Designing a minibinder for a Sandarakinorhabdus limnophila protein

The target was a substrate-binding domain-containing protein from Sandarakinorhabdus limnophila.

Target sequence: MDAERVIARERLGLVGPPGLLHRPLRFPQDLTNLPVLLPAKGLDIRTGFDQLLDQAGIQPIILAEVDDMAMLRLLARSSDALTLVPPIVVKDELAAGTLVEVFTIPGLTEEFHAITQRRRFPNPLLRELLEG

Starting minibinder, 67 residues: GLVRVRFILVYEEADEEFVEEYYARINPERLNLPNVASAVFREAADDDDDDDDLPPKGVYIEVIEEQ

In silico complex, binder last:
């Protein structure tokens, strides 16, 4: 009861508005000088992403670092940038075509836990995971 | 660089107000903070379906101390 349980593991990808890129993304070198939205430092997914970029000497332009996936999703919907998120977080935007997934990062996953207290849903991922 | 901000989303249900707080670091040279707050408000309101989810009645952003 007192511990959150992992209810899903999801891959990580880079998503952005259609037309942001004029050709398929070459990861990670094409991220140089591109605006990005990232999960906050200290999260496992951020550490793995940072390691891949560091190994290649790539530094994107960071517009924001966001602690919460639901907030990150909202910013991704309103920003002309690539966002590092599990695609399921932006499932509706992908289905509508207002965001597109430009790359799936192999070997990186995010664990999702049940978090319910004091939240009013704009978090469609939590709602979807709880509903099944 | 980045400045640390707090988003404050205000909700009302059954004549009661409550808030949710979210944190980020934002590049103020690339993103105008009032515009970000307005965008979060619009996207949060646009995100709801017709279930029990309520959109926020307001979204505010404040710059806070670096930790």
């Amino acid at each position: 009861m007192d511990a959150e349980r992992v209810i899903a593991r999801e891959r990580l990808g880079l998503v952005g508005p259609p037309g942001l890129l004029h050709r398929p993304l070459r990861f990670p070198q094409d991220l140089t000088n591109l605006p990005v939205l990232l999960p906050a430092k200290g999260l496992d997914i951020r550490t793995g992403f940072d390691q891949l970029l560091d190994q290649a000497g790539i530094q994107p332009i960071i517009l924001a670092e966001v602690d919460d996936m639901a907030m990150l999703r909202l910013l991704a919907r309103s920003s002309d940038a690539l966002t590092l998120v599990p695609p399921i977080v932006v499932k509706d935007e992908l289905a509508a075509g207002t965001l597109v997934e430009v790359f799936t990062i192999p070997g990186l996953t995010e664990e999702f836990h049940a978090i319910t207290q004091r939240r009013r849903f704009p978090n469609p991922l939590l709602r979807e995971l709880l509903e099944g | 660089g980045l400045v640390r901000v707090r988003f404050i989303l205000v909700y009302e249900e059954a004549d009661e107000e409550f808030v949710e707080e979210y944190y980020a670091r934002i590049n103020p040279e690339r993103l105008n903070l009032p515009n970000v707050a307005s965008a979060v408000f619009r996207e949060a309101a646009d995100d709801d379906d017709d279930d029990d989810d309520l959109p926020p009645k307001g979204v505010y952003i404040e710059v806070i101390e670096e930790q």

Every structure and binding effect described here came from a prediction model, and none was measured in a laboratory.

The first mutant combined E20I and N27D, and its predicted effect on binding was a large reduction from the parent, meaning the best design so far. Binder E20, on the second strand, had rested against target R118, while the loop residue N27 touched target L63 and shared a backbone hydrogen bond with it. The mutant could not be placed confidently. Losing an acid near arginine or adding one near leucine could each have been costly.

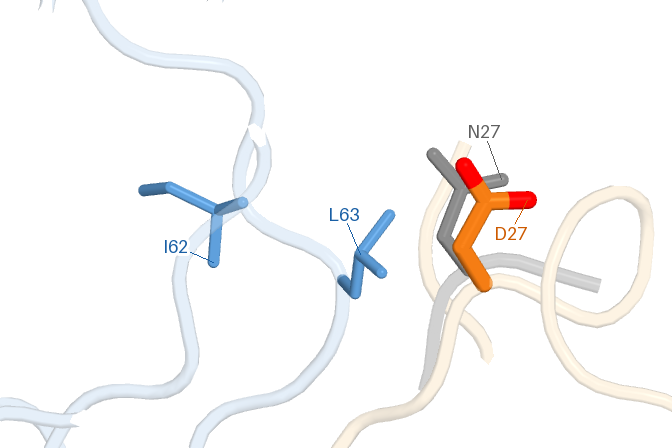
N27D near target I62 and L63, with the old side chain in gray, the new one in orange and target residues in blue. Only one of the repeated predictions is pictured each time, with dashes for its possible hydrogen bonds; the text follows the consensus of the predictions, so the two can differ.

The E20K, Y22V mutant was compared with the same parent, and its predicted binding was far worse. No reliable pose emerged. Lysine put a positive charge at the position facing target R118, and valine was probably too short to replace the binder's Y22 ring against target D68 and M71.

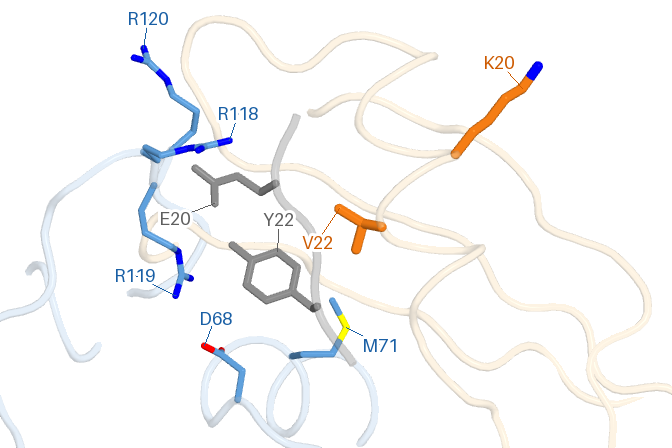
E20K and Y22V laid onto the parent's pose, with target D68, M71 and R118 to R120.

For Y23N, R30M and V40M together, the prediction was strongly unfavorable. Binder Y23 had paired its backbone with target D67, R30 had lain against target I61 and L63, and V40, in the helix, had met target M71. All of these were altered at once and the model found no convincing complex, so the cause stayed unclear.

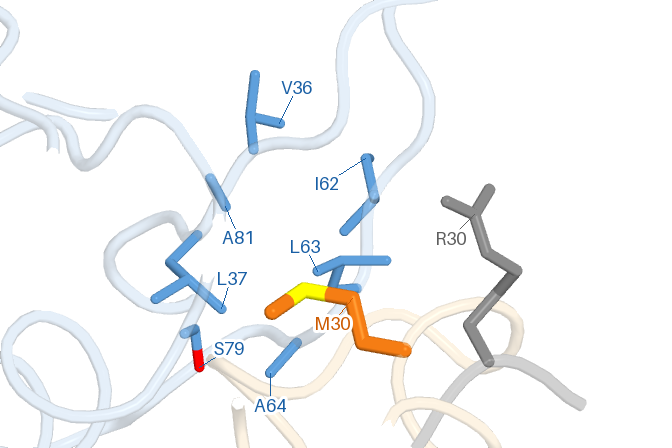
R30M laid onto the parent's pose, near target L37, I62, L63 and A64.

The binder next received R30L and D53V, and the outcome was a steep decline in predicted binding. Leucine might seem suited to target I61 and L63, but arginine's long stem can also cover hydrophobic residues while leaving its charge in water. D53V removed the acid that had formed a salt bridge with target R127. The mutant's pose was too uncertain to show which mattered.

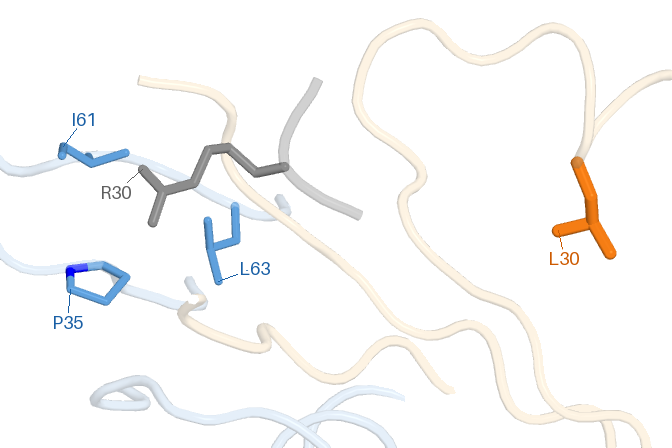
R30L laid onto the parent's pose, beside target P35, I61 and L63.

With L9F, E13F and D47Y, predicted affinity fell far below the parent's, and no dependable pose remained. Binder L9, on the first strand, had only grazed target M71. E13 had formed a salt bridge with target R120, and D47 had done so with target R73 and R77. Aromatic rings could not supply that charge pairing, which may have contributed.

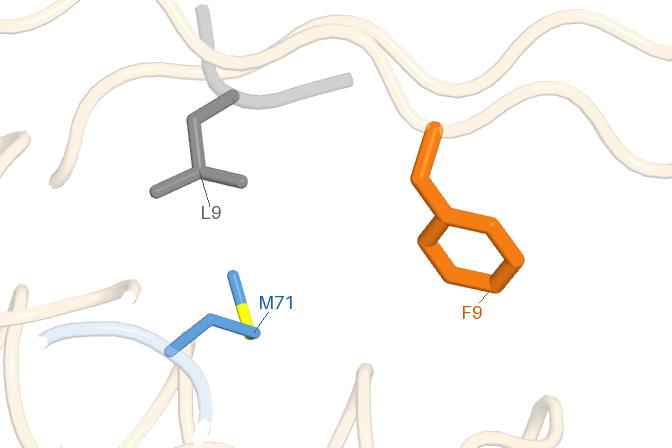
L9F laid onto the parent's pose, near target M71.

The effect of A24V with N27D was a large drop in predicted binding. Binder V24 still touched target V66, and D27 kept the backbone hydrogen bond to target L63 but no longer packed against it. Binder Y23 lost both its packing and its backbone bond with target D67. This suggested that the pairing between the binder's second strand and the target backbone was easily disturbed.

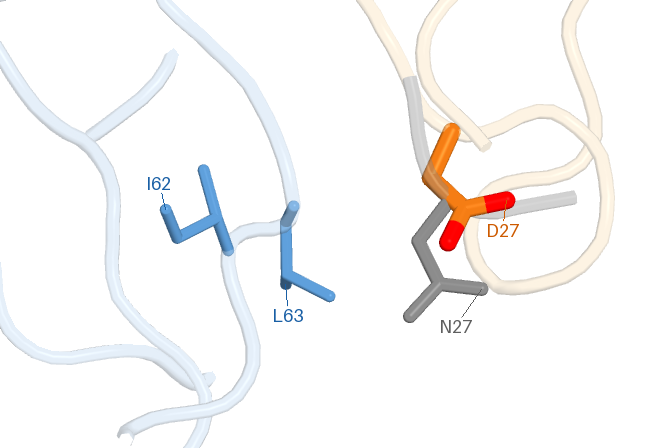
N27D beside target I62 and L63.

A mutant carrying E13D, F18W and D47E was predicted to bind worse than the parent. The shorter D13 lost the salt bridge to target R120, although W18 lay against that arginine as F18 had. E47 paired with target R73 but not R77. The pose also shifted, and binder D46 gained a backbone hydrogen bond to R77. Preserving the charges had not preserved their partners.

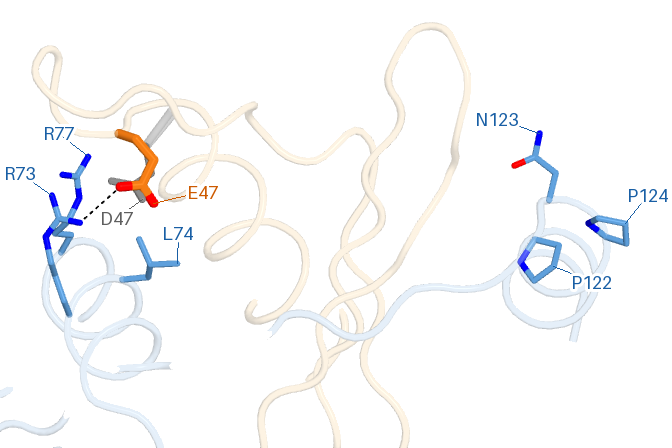
D47E near target R73, L74 and R77.

For F7I and A39S, the predicted effect on binding was favorable. On the binder's first strand, isoleucine took over phenylalanine's contact with target M71. In the helix, serine only brushed target S78, as alanine had. A compact aliphatic side chain may have fitted the methionine better, but the contacts did not explain the gain or single out either substitution. This mutant became the parent.

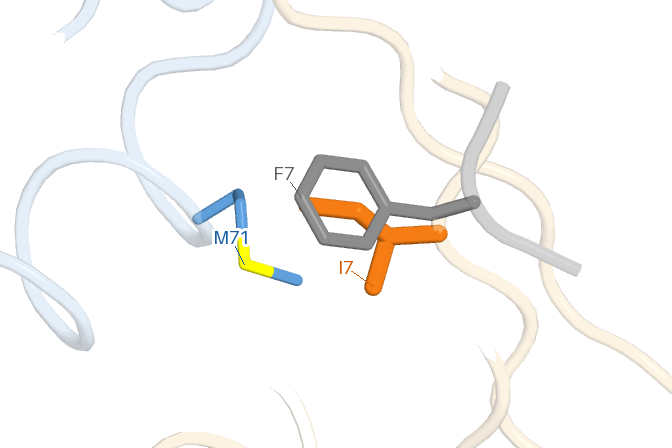
F7I against target M71.

Y11W, E17K and Y23W were made on the new parent, and predicted binding declined sharply, leaving no trustworthy pose. Binder Y11 had made no stable target contact. E17 had skimmed target F121, P122, N123 and R127, so reversing its charge may have caused repulsion from the arginine. Y23W added bulk where the binder's backbone paired with target D67.

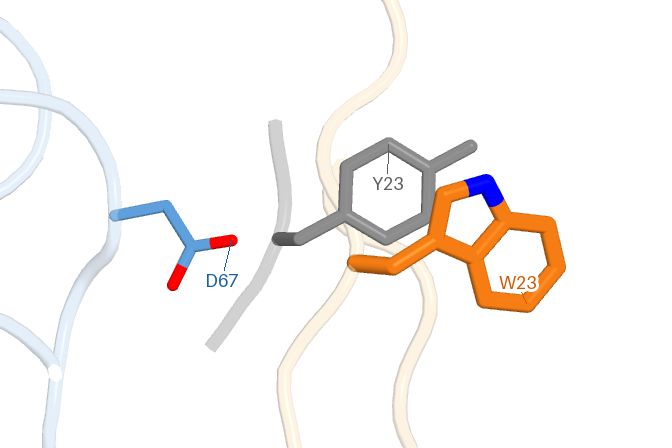
Y23W laid onto the parent's pose, beside target D67.

With E43Q and D47E, predicted affinity was diminished. Binder E43, in the helix, had touched target L74, R77 and S78 and formed a salt bridge with R77. Glutamine exchanged that bridge for a hydrogen bond and lost the S78 contact. E47 reached both target R73 and R77, where this parent's D47 reached only R73, yet that did not rescue the mutant. Binder N27 also lost a hydrogen bond to the backbone of target I62.

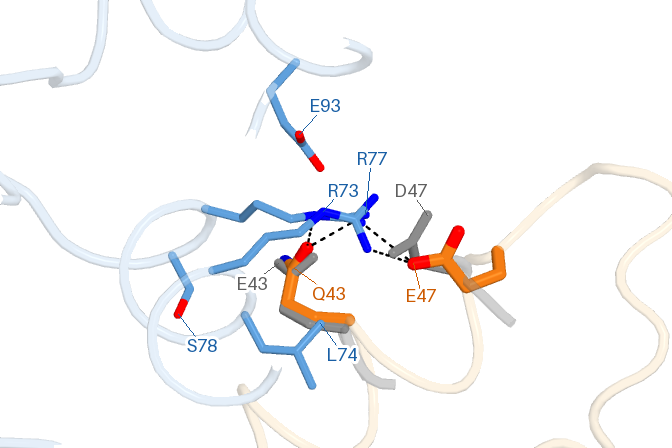
E43Q and D47E among target R73, L74, R77, S78 and E93.

The predicted effect of L9W and V36I was a large reduction in binding. Tryptophan turned the binder's glancing contact with target M71 into packing against both M71 and L74, while I36, like valine, hardly reached target L75. Elsewhere, binder Y23 stopped packing against target D67, R30 left target I61, and N27 lost its bond to target I62. More hydrophobic contact at position 9 was not enough to make a better design.

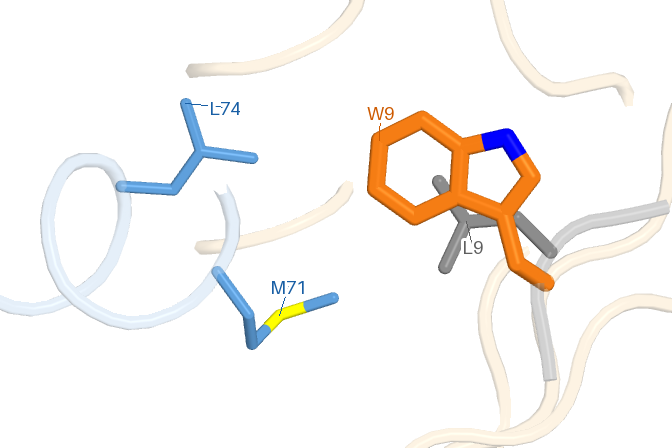
L9W against target M71 and L74.

The L2V, E43D, D50E mutant was set against the parent, and its predicted binding was much poorer, with no confident placement. Binder L2 had rested on target E65, and D50 had lacked a steady partner. Aspartate at 43 kept the charge but shortened the side chain that had spanned target L74, R77 and S78. Reduced reach at position 2 or 43 was a plausible cause.

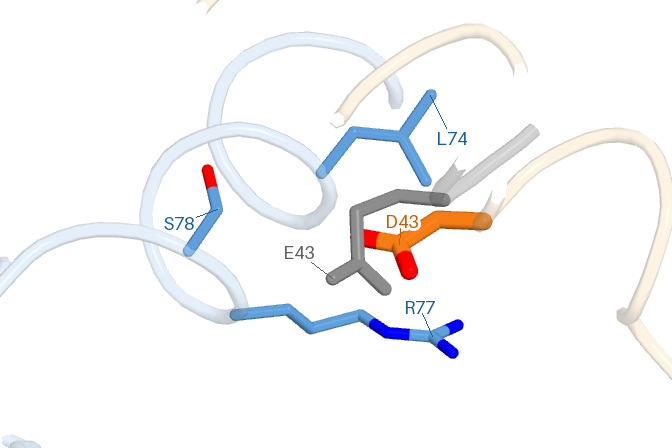
E43D near target L74, R77 and S78.

For L9K with D48N, the prediction was again strongly unfavorable, and the pose was unresolved. Binder D48 had made no lasting target contact, while lysine brought a charge close to hydrophobic target M71. Phenylalanine, tryptophan and lysine at position 9 had all appeared in much weaker predictions. Leucine may have suited the binder's own fold, although it was never changed alone.

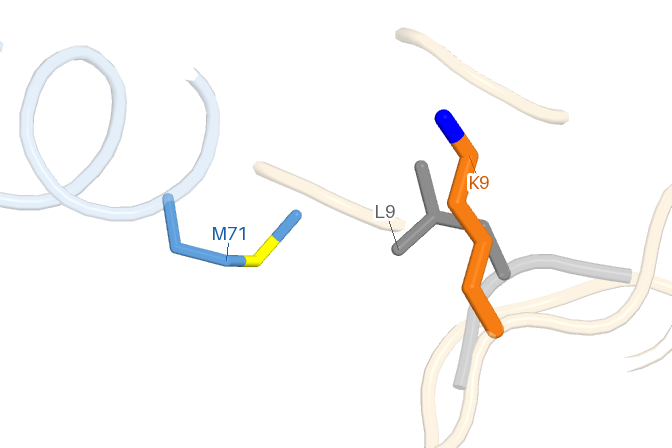
L9K near target M71.

The binder was then given Y22L, D50Q and D52Y, and predicted binding dropped a long way, without a credible pose. Neither binder aspartate had held a steady target contact, whereas Y22 had covered target D68 and M71. As with the earlier valine, the result hinted that an aliphatic residue could not replace tyrosine's flat ring and polar tip at this partly charged spot.

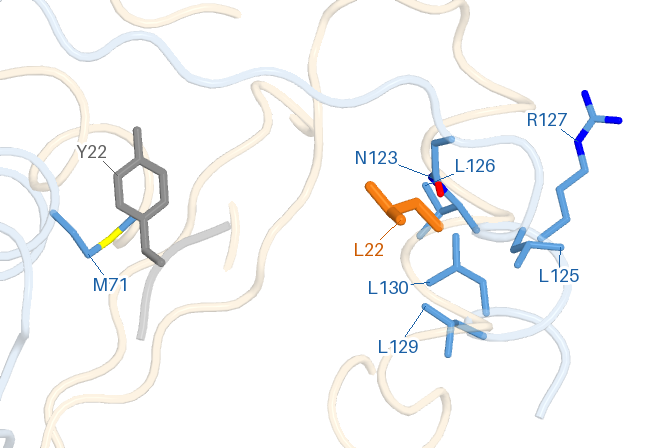
Y22L laid onto the parent's pose, with target M71, N123, L125, L126 and R127 among the residues drawn.

With L31M, E43Q and A44L, predicted affinity improved over the parent. Binder M31 kept the contact with target L63. L44 packed against target L74, which alanine had scarcely reached. Q43 touched target L74 and R77 and hydrogen bonded to both R77 and the L74 backbone. Binder S39 gained a hydrogen bond to target S78, and L2 gained contact with target I62.

Fuller coverage of L74 was a plausible reason, though no substitution was isolated, and E43Q had fared worse alongside D47E. This mutant also lost the same Y23, N27 and R30 contacts as the L9W, V36I mutant, so those losses alone did not decide the outcome. It became the new parent.

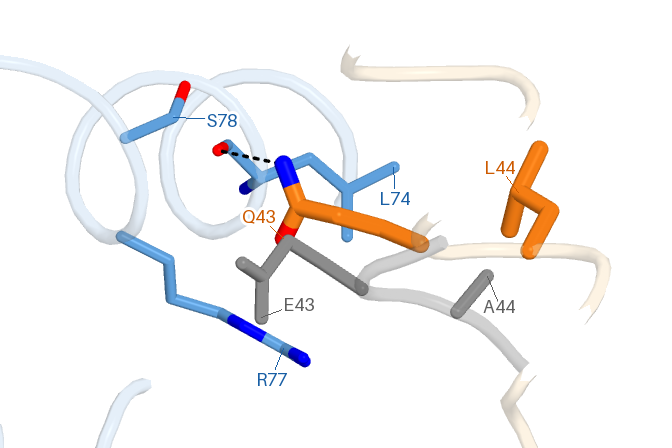
E43Q and A44L beside target L74, R77 and S78.

The predicted effect of D47E, D50G and I64L on this parent was roughly neutral. None of these binder loop positions had held a steady target contact, and G50 and L64 still did not. E47 gained salt bridges to target R73 and R77 but came close to the like charge of target E93, which may have offset them. The parent was kept.

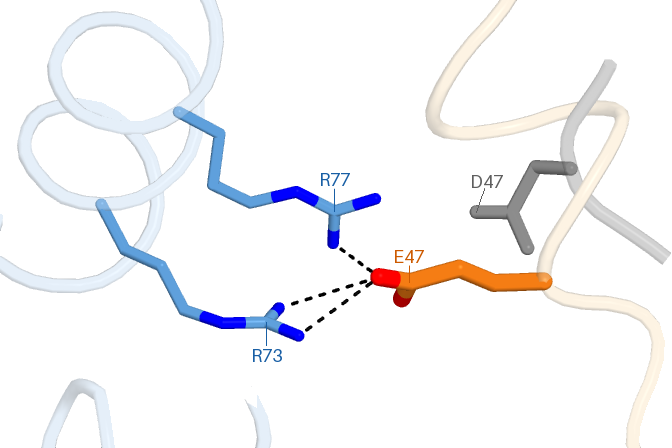
D47E near target R73 and R77.

The A24V, R30F, L44W mutant was predicted to bind far worse than the parent. Binder V24 stayed on target V66, W44 stayed on target L74, and F30 touched target I61 as well as L63. The pose shifted, however, and although binder D47 gained a salt bridge to target R73, Y23 lost its backbone bond to target D67. Both A24V mutants lost that bond, suggesting that a branched side chain at 24 strained the backbone pairing.

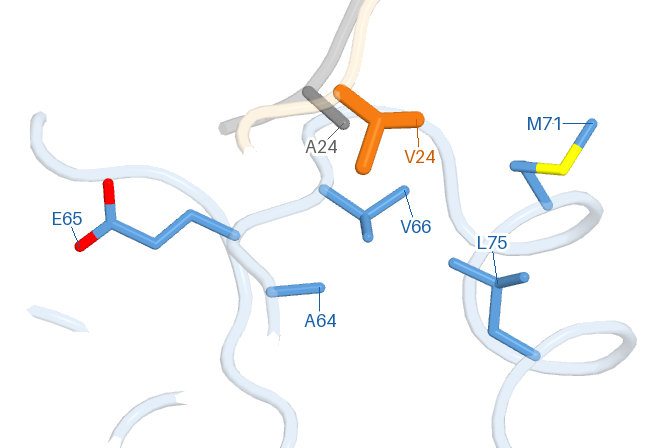
A24V among target A64, E65, V66, M71 and L75.

The best design overall carried F7I, L31M, A39S, E43Q and A44L. It was predicted to bind better than the start, with a confidently modelled interface.

Final sequence: GLVRVRIILVYEEADEEFVEEYYARINPERMNLPNVASSVFRQLADDDDDDDDLPPKGVYIEVIEEQ

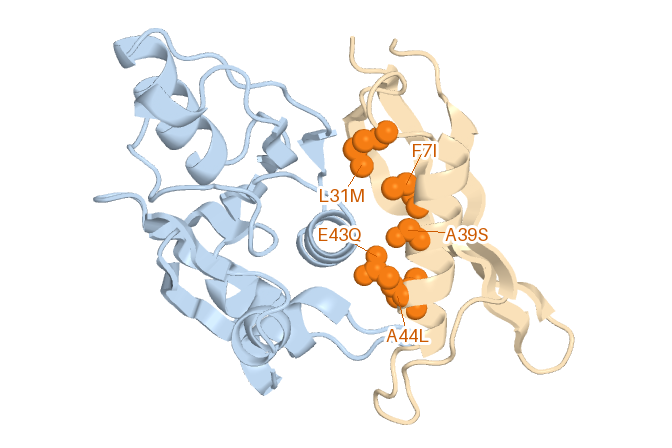
The final complex, with the target in pale blue, the binder in pale orange and side chains that differ from the start as orange spheres.

For this target, the predictions favored a binder whose Y23, R25 and N27 paired their backbones with target D67, E65 and L63, with R25 also forming a salt bridge to E65. They favored a small alanine at binder 24 against target V66, leucine at 2 against target I62 and E65, and long, flexible side chains at 30 and 31 over target L63.

Around target M71, the preferred binder residues were aliphatic I7 and V40 and aromatic Y22. On the binder helix, the predictions favored leucine at 44 against target L74, a long polar side chain at 43 reaching target L74 and R77, and a small hydroxyl at 39 for target S78.

Because substitutions always came in groups, the warnings are tentative. The predictions disfavored mutants with valine at binder 24, aspartate at 27, an aliphatic residue at 22, a bulkier or charged residue at 9, or replacements for E20, Y23 or R30. Extra salt bridges from the binder's acidic loop never came with a predicted gain, and added bulk did not pay when the backbone pairing gave way.